The target was an integrase catalytic domain-containing protein from Phytoplasma: MQYYTEEMILNRQFLNLAKNMKATRPHQILCGGITEVYYQDKVLYVSVVLDTYSRKILAYYVSDYEGAPLIIDTIDKLNVFENDCIFHSYLKFPYYKLDVEEILETKNLIQSFEDRQGIQKGKSSPCTYLTSFFSSFKCECIYYGIPNPRTISKKVMIEAICKYMSYYNLERMHSSLNYATPDAFEKNILKS

The starting binder was a nanobody, numbered here sequentially along its chain: QVQLQESGGGLVQAGSSLRLACAATGSDFDKRRNGWYRQAPGKQRGMVAIILSDGQTFYADSVKGRFTISRDNAKNTVYLQMNSLKPEDTATYYCHANQRDYSSGSLTVYRYWGQGTQVTVSS

All the structures and binding outcomes that follow were computed, and none was measured in an experiment.

The first design changed the binder's Arg33 to Ser in CDR1 and Arg111 to Ser in CDR3. Arg33 had formed salt bridges with the target's Asp84 and Glu105, hydrogen-bonded to Asn108 and rested against Ile110, while Arg111 had paired with Glu102 and touched Glu105. The design was predicted to bind far more weakly, so the starting nanobody remained the incumbent, the best so far. No reliable pose emerged. Short, neutral serines probably could not hold this acidic surface, though either loss might have mattered more.

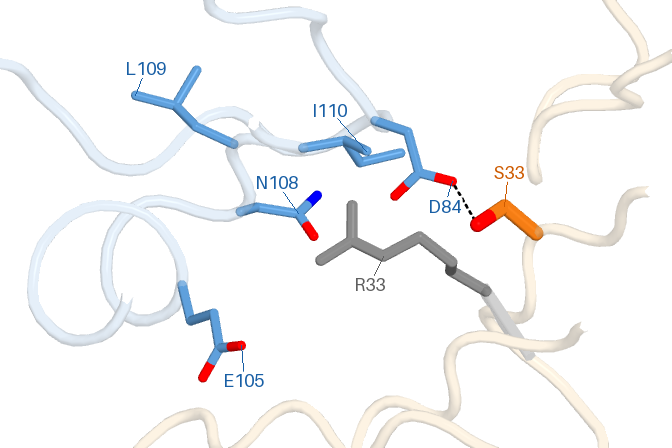
Arg33 to Ser near the target's Asp84, Glu105, Asn108 and Ile110, with the old side chain gray, the new one orange and target residues blue. The close-ups each come from a single predicted structure, whose polar contacts are dashed; only those that persist from model to model count as bonds in the text.

Next came Asp30 to Glu in CDR1 and Tyr102 to Phe in CDR3. Asp30 had no lasting contact, and Tyr102 only grazed the target's Glu82. The pair ranked far lower and was dropped. The binder could not be placed with confidence, which such faint contacts did little to explain.

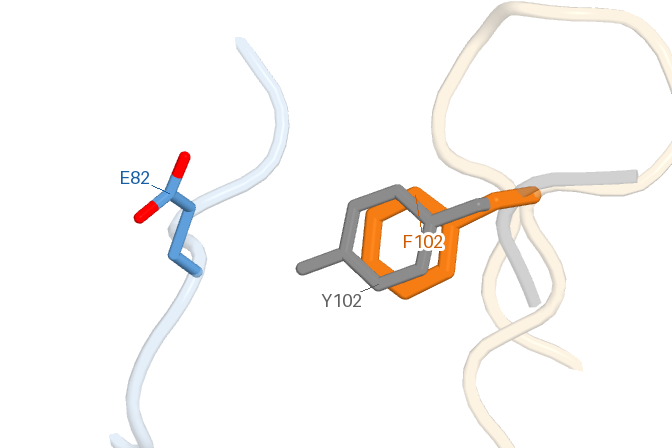
Tyr102 to Phe, shown with the target's Glu82.

Another design changed only Tyr102 to Lys, at that same light contact with the target's Glu82. This replacement was expected to enhance affinity, and it became the incumbent. Lysine formed a salt bridge with Glu82, suggesting that a flexible, positive side chain made better use of the nearby acid than an aromatic ring had.

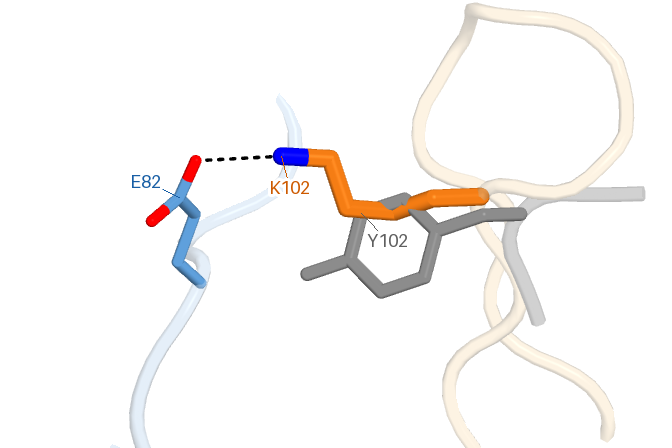
Tyr102 to Lys beside the target's Glu82.

The following design combined Phe58 to Trp in CDR2 with Asn98 to Ile and Arg111 to His in CDR3. Phe58 had lain against the target's Leu17, Asn98 had hydrogen-bonded to the side chain and backbone of Glu105, and Arg111 had leaned on Glu105. Together they were predicted to be harmful, and the incumbent stayed. The nanobody took a different pose, with Trp58 on Met21, Lys22 and Thr24, Ile98 on Leu17 and Ile110, and His111 on Leu17. Added bulk and the loss of polar partners for Glu105 may both have encouraged the move.

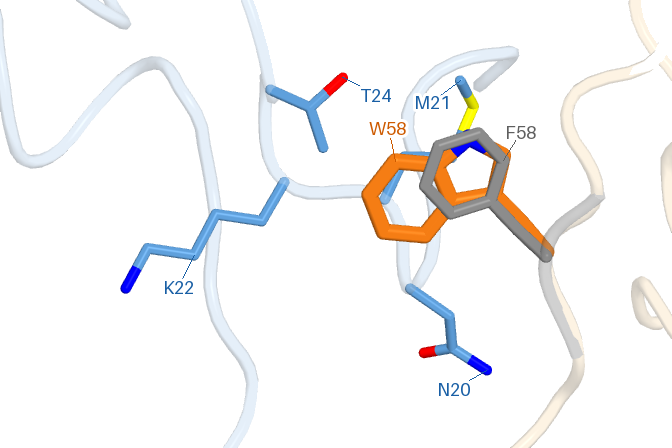
Phe58 to Trp near the target's Met21, Lys22 and Thr24, with the old binder laid onto the new pose.

Then CDR3 received Arg100 to Tyr. The arginine had hydrogen-bonded to the backbone of the target's Glu82 and pressed against Glu82 and Asn108. Predicted binding was much weaker, and the replacement was set aside. With no dependable pose to inspect, the likely explanation was that a stiff, neutral ring suited this acidic loop poorly.

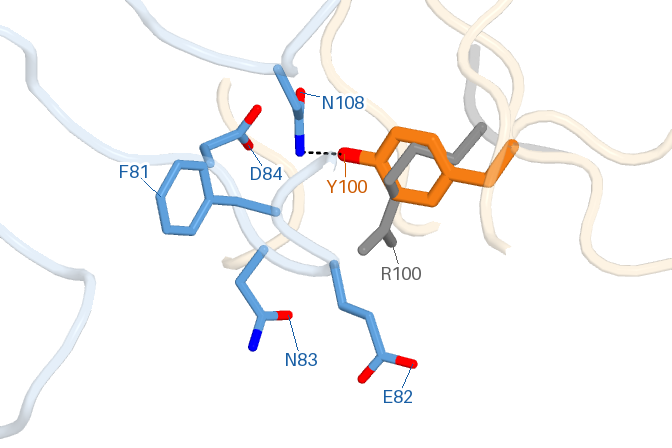
Arg100 to Tyr, with the target's Phe81, Glu82, Asp84 and Asn108.

In CDR2, a design changed Leu52 to Asp, where the leucine had nestled against the target's Asp84 and Ile110. It ranked far below the incumbent and went no further. The model found no convincing complex. Aspartate presumably gave up the hydrophobic contact with Ile110 while bringing a negative charge toward Asp84.

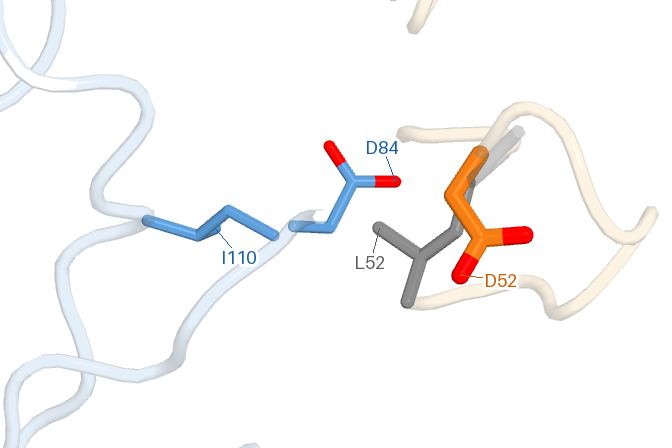
Leu52 to Asp near the target's Asp84 and Ile110, with the variant laid onto the earlier pose.

Also in CDR2 came Ser53 to Val with Tyr59 to Asp. Ser53 had hydrogen-bonded to the target's Asp84 through both backbone and side chain, and Tyr59 had brushed Leu15. This design was predicted to bind more tightly and took over as incumbent. Val53 kept the backbone bond, Asp59 still brushed Leu15, and the binder's framework Ala60 moved its contact from Gln13 to Leu15. The serine hydroxyl was apparently dispensable, but the contacts did not reveal which replacement helped.

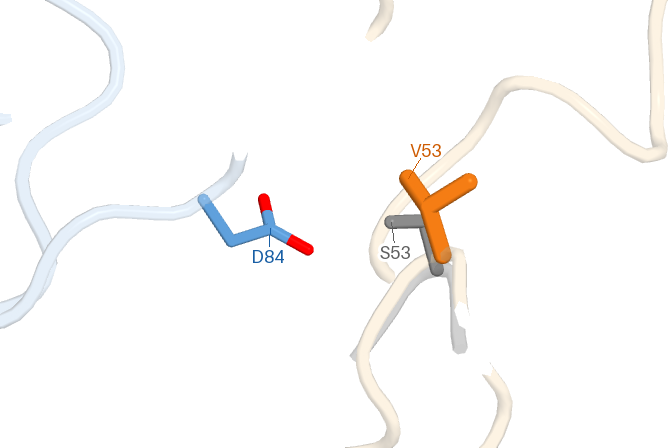
Ser53 to Val beside the target's Asp84.

The next replacement was Leu107 to Arg in CDR3, where leucine had sat against the target's Val80 and Glu82. It was predicted to be helpful and was carried forward. Arg107 itself only skimmed Val80, but other binder residues readjusted. Arg33 lost its salt bridge to Glu105 and gained a hydrogen bond to the backbone of Leu109, His96 replaced Asn98 in hydrogen-bonding to Glu105, and Ala60 regained Gln13. The benefit may have come from this resettling, or from added positive charge near an acidic loop.

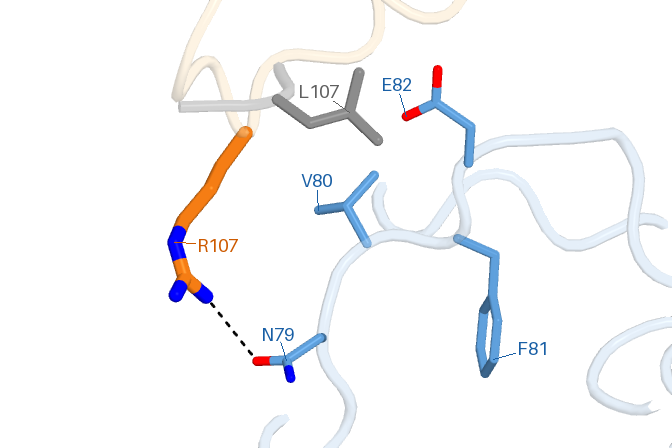
Leu107 to Arg, with the target's Asn79, Val80, Phe81 and Glu82.

One design then joined Leu52 to Phe with His96 to Arg and Asn98 to Lys, both in CDR3. Leu52 had contacted the target's Asp84 and Ile110, His96 had hydrogen-bonded to Glu105, and Asn98 had lightly touched Glu105 and Asn108. The combination was expected to reduce affinity sharply and was discarded. Its pose was uncertain. Three larger side chains may have crowded the interface, despite the added positive charge.

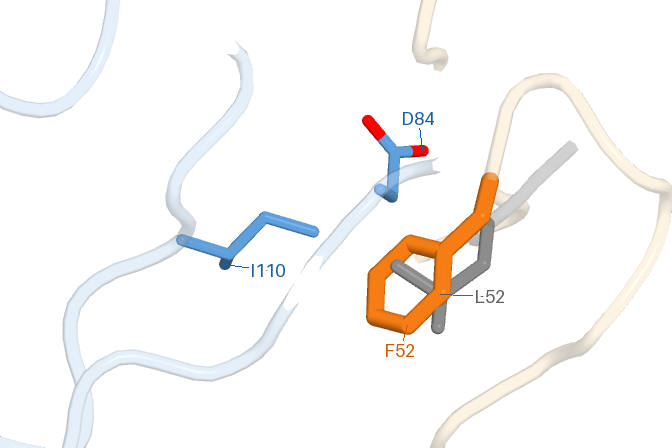
Leu52 to Phe near the target's Asp84 and Ile110.

Arg111 to Tyr was tried alone, replacing a residue that now lay against the target's Glu105 and formed a salt bridge with it. The design ranked much lower, leaving the incumbent in place. Tyrosine still touched Glu105 but could not pair with its charge. Elsewhere, the binder's Arg33 lost its bond to Leu109 and Ala60 left Gln13, while Asn98 bonded to Glu105 and Arg100 leaned on Glu82. Removing a positive charge near the acidic helix plausibly contributed to the fall.

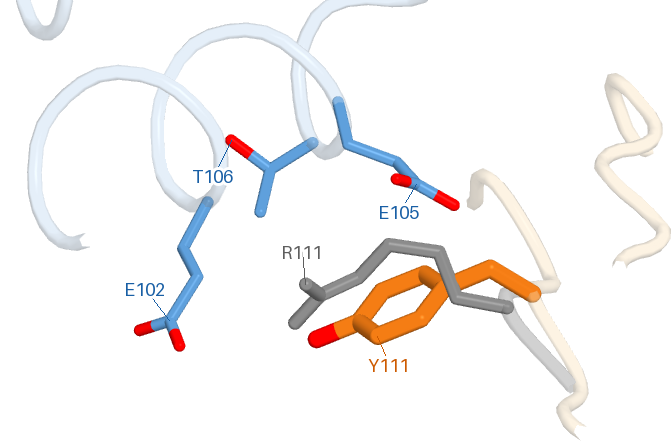
Arg111 to Tyr, with the target's Glu102, Glu105 and Thr106.

Three CDR3 replacements followed: Asn98 to Tyr, Arg100 to Asn and Lys102 to His. Asn98 had been a marginal contact for the target's Glu105 and Asn108. Arg100 had paired with Glu82, bonded to the backbone of Phe81 and touched Val80 and Asn108, while Lys102 had touched Glu82 and hydrogen-bonded to Asn83. The set was predicted to be very harmful and was not kept. No trustworthy pose remained, perhaps because two positive charges facing the Glu82 loop disappeared together.

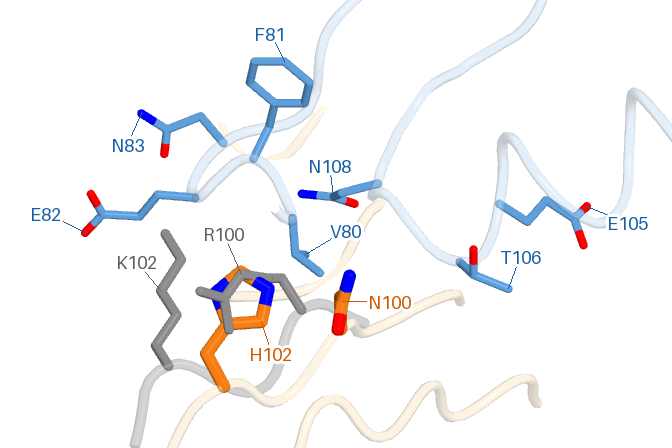
Arg100 to Asn and Lys102 to His, with the target's Val80, Glu82, Asn83 and Asn108.

Another design carried Arg33 to His, Val109 to Leu in CDR3, and Arg111 to Lys. Arg33 had reached the target's Asp84, Asn108, Leu109 and Ile110, Val109 had rested on Thr106 and Asn108, and Arg111 had paired with Glu105. It was predicted to bind far more weakly than the incumbent, which stayed. The binder's placement was again unresolved. Histidine seemed unlikely to reproduce the reach and charge of Arg33, but the other replacements could have shared the blame.

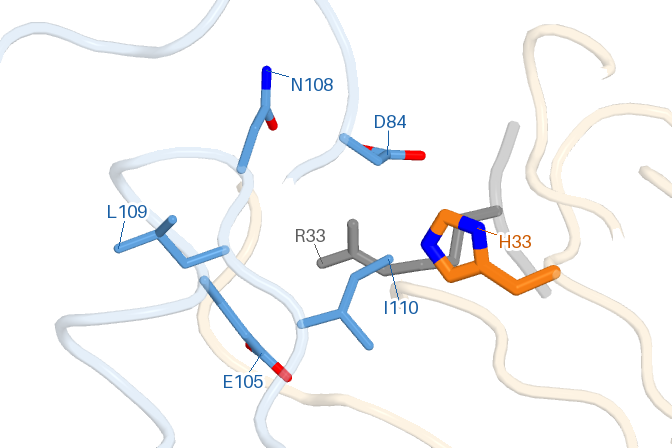
Arg33 to His, with the target's Asp84, Asn108, Leu109 and Ile110.

Next were Phe58 to Leu and His96 to Asn. The phenylalanine had covered the target's Leu17 and Met21, and the histidine had touched and hydrogen-bonded to Glu105. Affinity was expected to fall, so neither was retained. Leu58 made only glancing contacts with Leu17, Met21, Ile86 and Ile110, and Asn96 had no steady partner. The pose shifted, bringing the binder's Met47 to Gln13 and Leu17 and taking Lys43 off Asn11. The smaller side chains probably filled their sites less well.

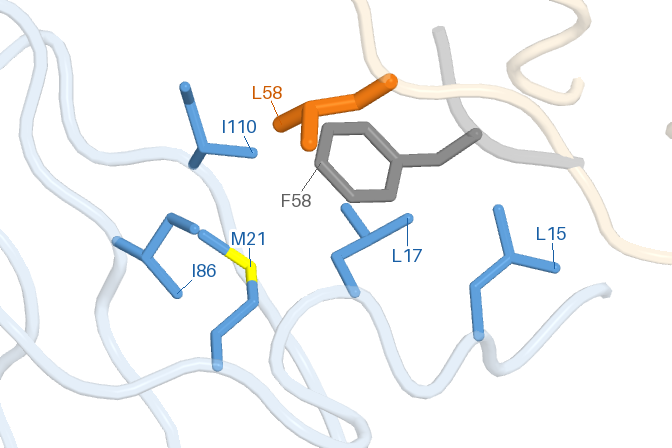
Phe58 to Leu among the target's Leu15, Leu17, Met21, Ile86 and Ile110.

Asp30 to Glu then returned on its own, at a position still lacking a steady target contact. It was predicted to be harmless but no improvement, and the incumbent was kept. Glu30 found no partner either, while the binder's Arg100 gained contact with Glu82 and Arg111 lost its salt bridge to Glu105. That particular bridge therefore looked dispensable. The result also cast suspicion on Tyr102 to Phe in the earlier pair, although the background had since changed.

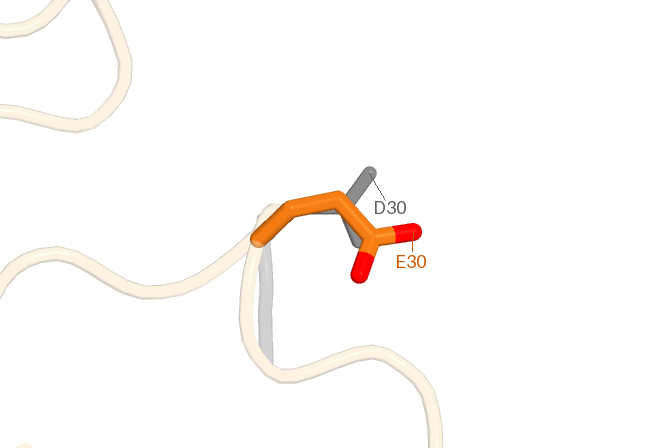
Asp30 to Glu, with no target residue close enough to be drawn.

A further design made Ile50 to Ala and Asp59 to Asn in CDR2, along with Arg100 to Lys. Ile50 had grazed the target's Leu15 and Ile110, and Asp59 had grazed Leu15. Arg100 had contacted Val80, Phe81 and Asn108 and paired with Glu82. The design ranked higher and became the incumbent. Ala50 and Asn59 kept the light contacts, and Lys100 preserved the salt bridge while lying against Val80 and Glu82. The binder's Lys102 lost its packing against Glu82, but in the framework Tyr37 bonded to Glu101, Met47 reached Ile110 and Val48 reached Gln13. A closer framework fit may have helped, though no single replacement could be credited.

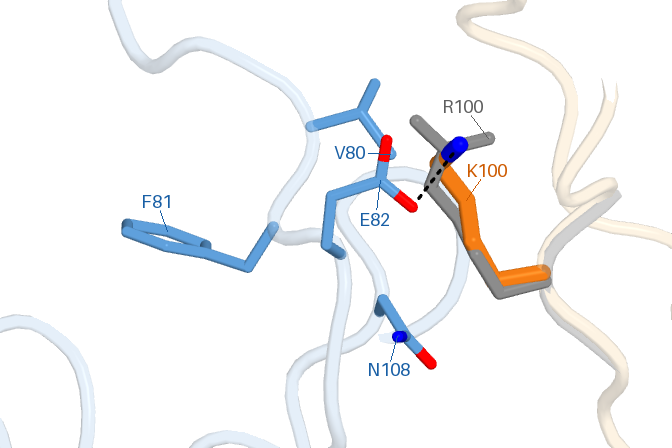
Arg100 to Lys, with the target's Val80, Phe81, Glu82 and Asn108.

Then came Asp54 to Thr in CDR2 with Lys100 to Arg. Asp54 had no consistent contact, whereas Lys100 had touched the target's Val80 and paired with Glu82. Much weaker binding was predicted, and the incumbent held. There was no credible pose, and the earlier contacts did not explain why. Since arginine had served at position 100 before, either the new background or the replacement of Asp54 may have been responsible.

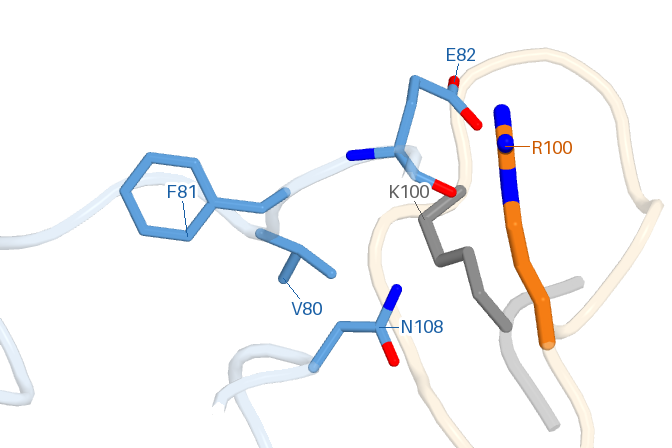
Lys100 to Arg near the target's Val80, Glu82 and Asn108, with the variant laid onto the earlier pose.

Ala50 to Pro, Leu52 to Val and Lys102 to Ile were also tried together. Ala50 had skimmed the target's Leu15 and Ile110, Leu52 had rested on Asp84 and Ile110, and Lys102 had hydrogen-bonded to Asn83 and the backbone of Glu82. This design ranked far lower and was dropped. It gave no clear binding mode. Proline might have distorted the strand, valine shortened a hydrophobic contact, and isoleucine could not make the lysine's hydrogen bonds.

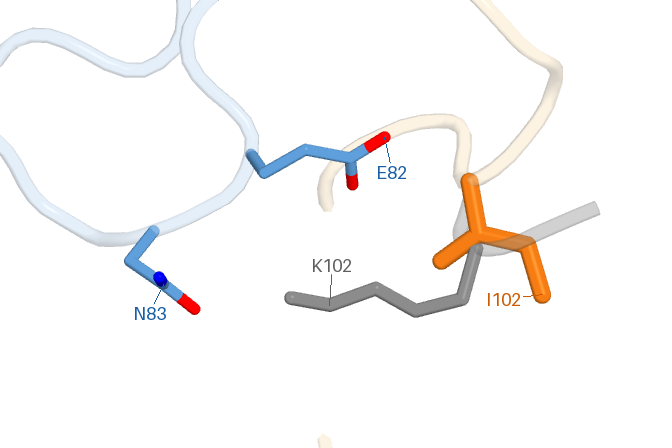
Lys102 to Ile near the target's Glu82 and Asn83, with the variant laid onto the earlier pose.

The best design overall thus carried Ile50 to Ala, Ser53 to Val, Tyr59 to Asn, Arg100 to Lys, Tyr102 to Lys and Leu107 to Arg. It ranked far above the start, with a confidently predicted interface: QVQLQESGGGLVQAGSSLRLACAATGSDFDKRRNGWYRQAPGKQRGMVAAILVDGQTFNADSVKGRFTISRDNAKNTVYLQMNSLKPEDTATYYCHANQKDKSSGSRTVYRYWGQGTQVTVSS

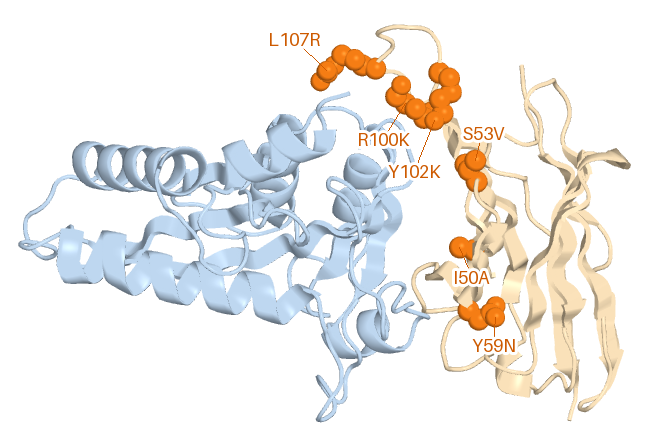
The whole final complex, with the target pale blue, the binder pale orange and side chains that differ from the start as orange spheres.

For this target, the predictions favored long, positive side chains facing the loop from Asn79 to Asp84. Binder Lys100 paired with Glu82, Lys102 bonded to Asn83 and the Glu82 backbone, and Arg107 bonded to Asn79, despite lying near the target's own Lys107. Arg33 joined Asp84 to the stretch from Asn108 to Ile110, while His96 and Arg111 met Glu105. Position 53 held Asp84 through its backbone and needed no hydroxyl.

The predictions also favored well-fitted hydrophobic side chains: binder Leu52 on Ile110, Phe58 on Leu17 and Met21, Val109 on Thr106 and Asn108, and framework Met47 on Leu15 and Ile110. The clearest things to avoid were an acid at position 52 and tyrosine in place of the positive residues at 100 or 111. Designs that replaced Arg33 or resized Phe58 also ranked lower, although those replacements were only ever tried alongside others.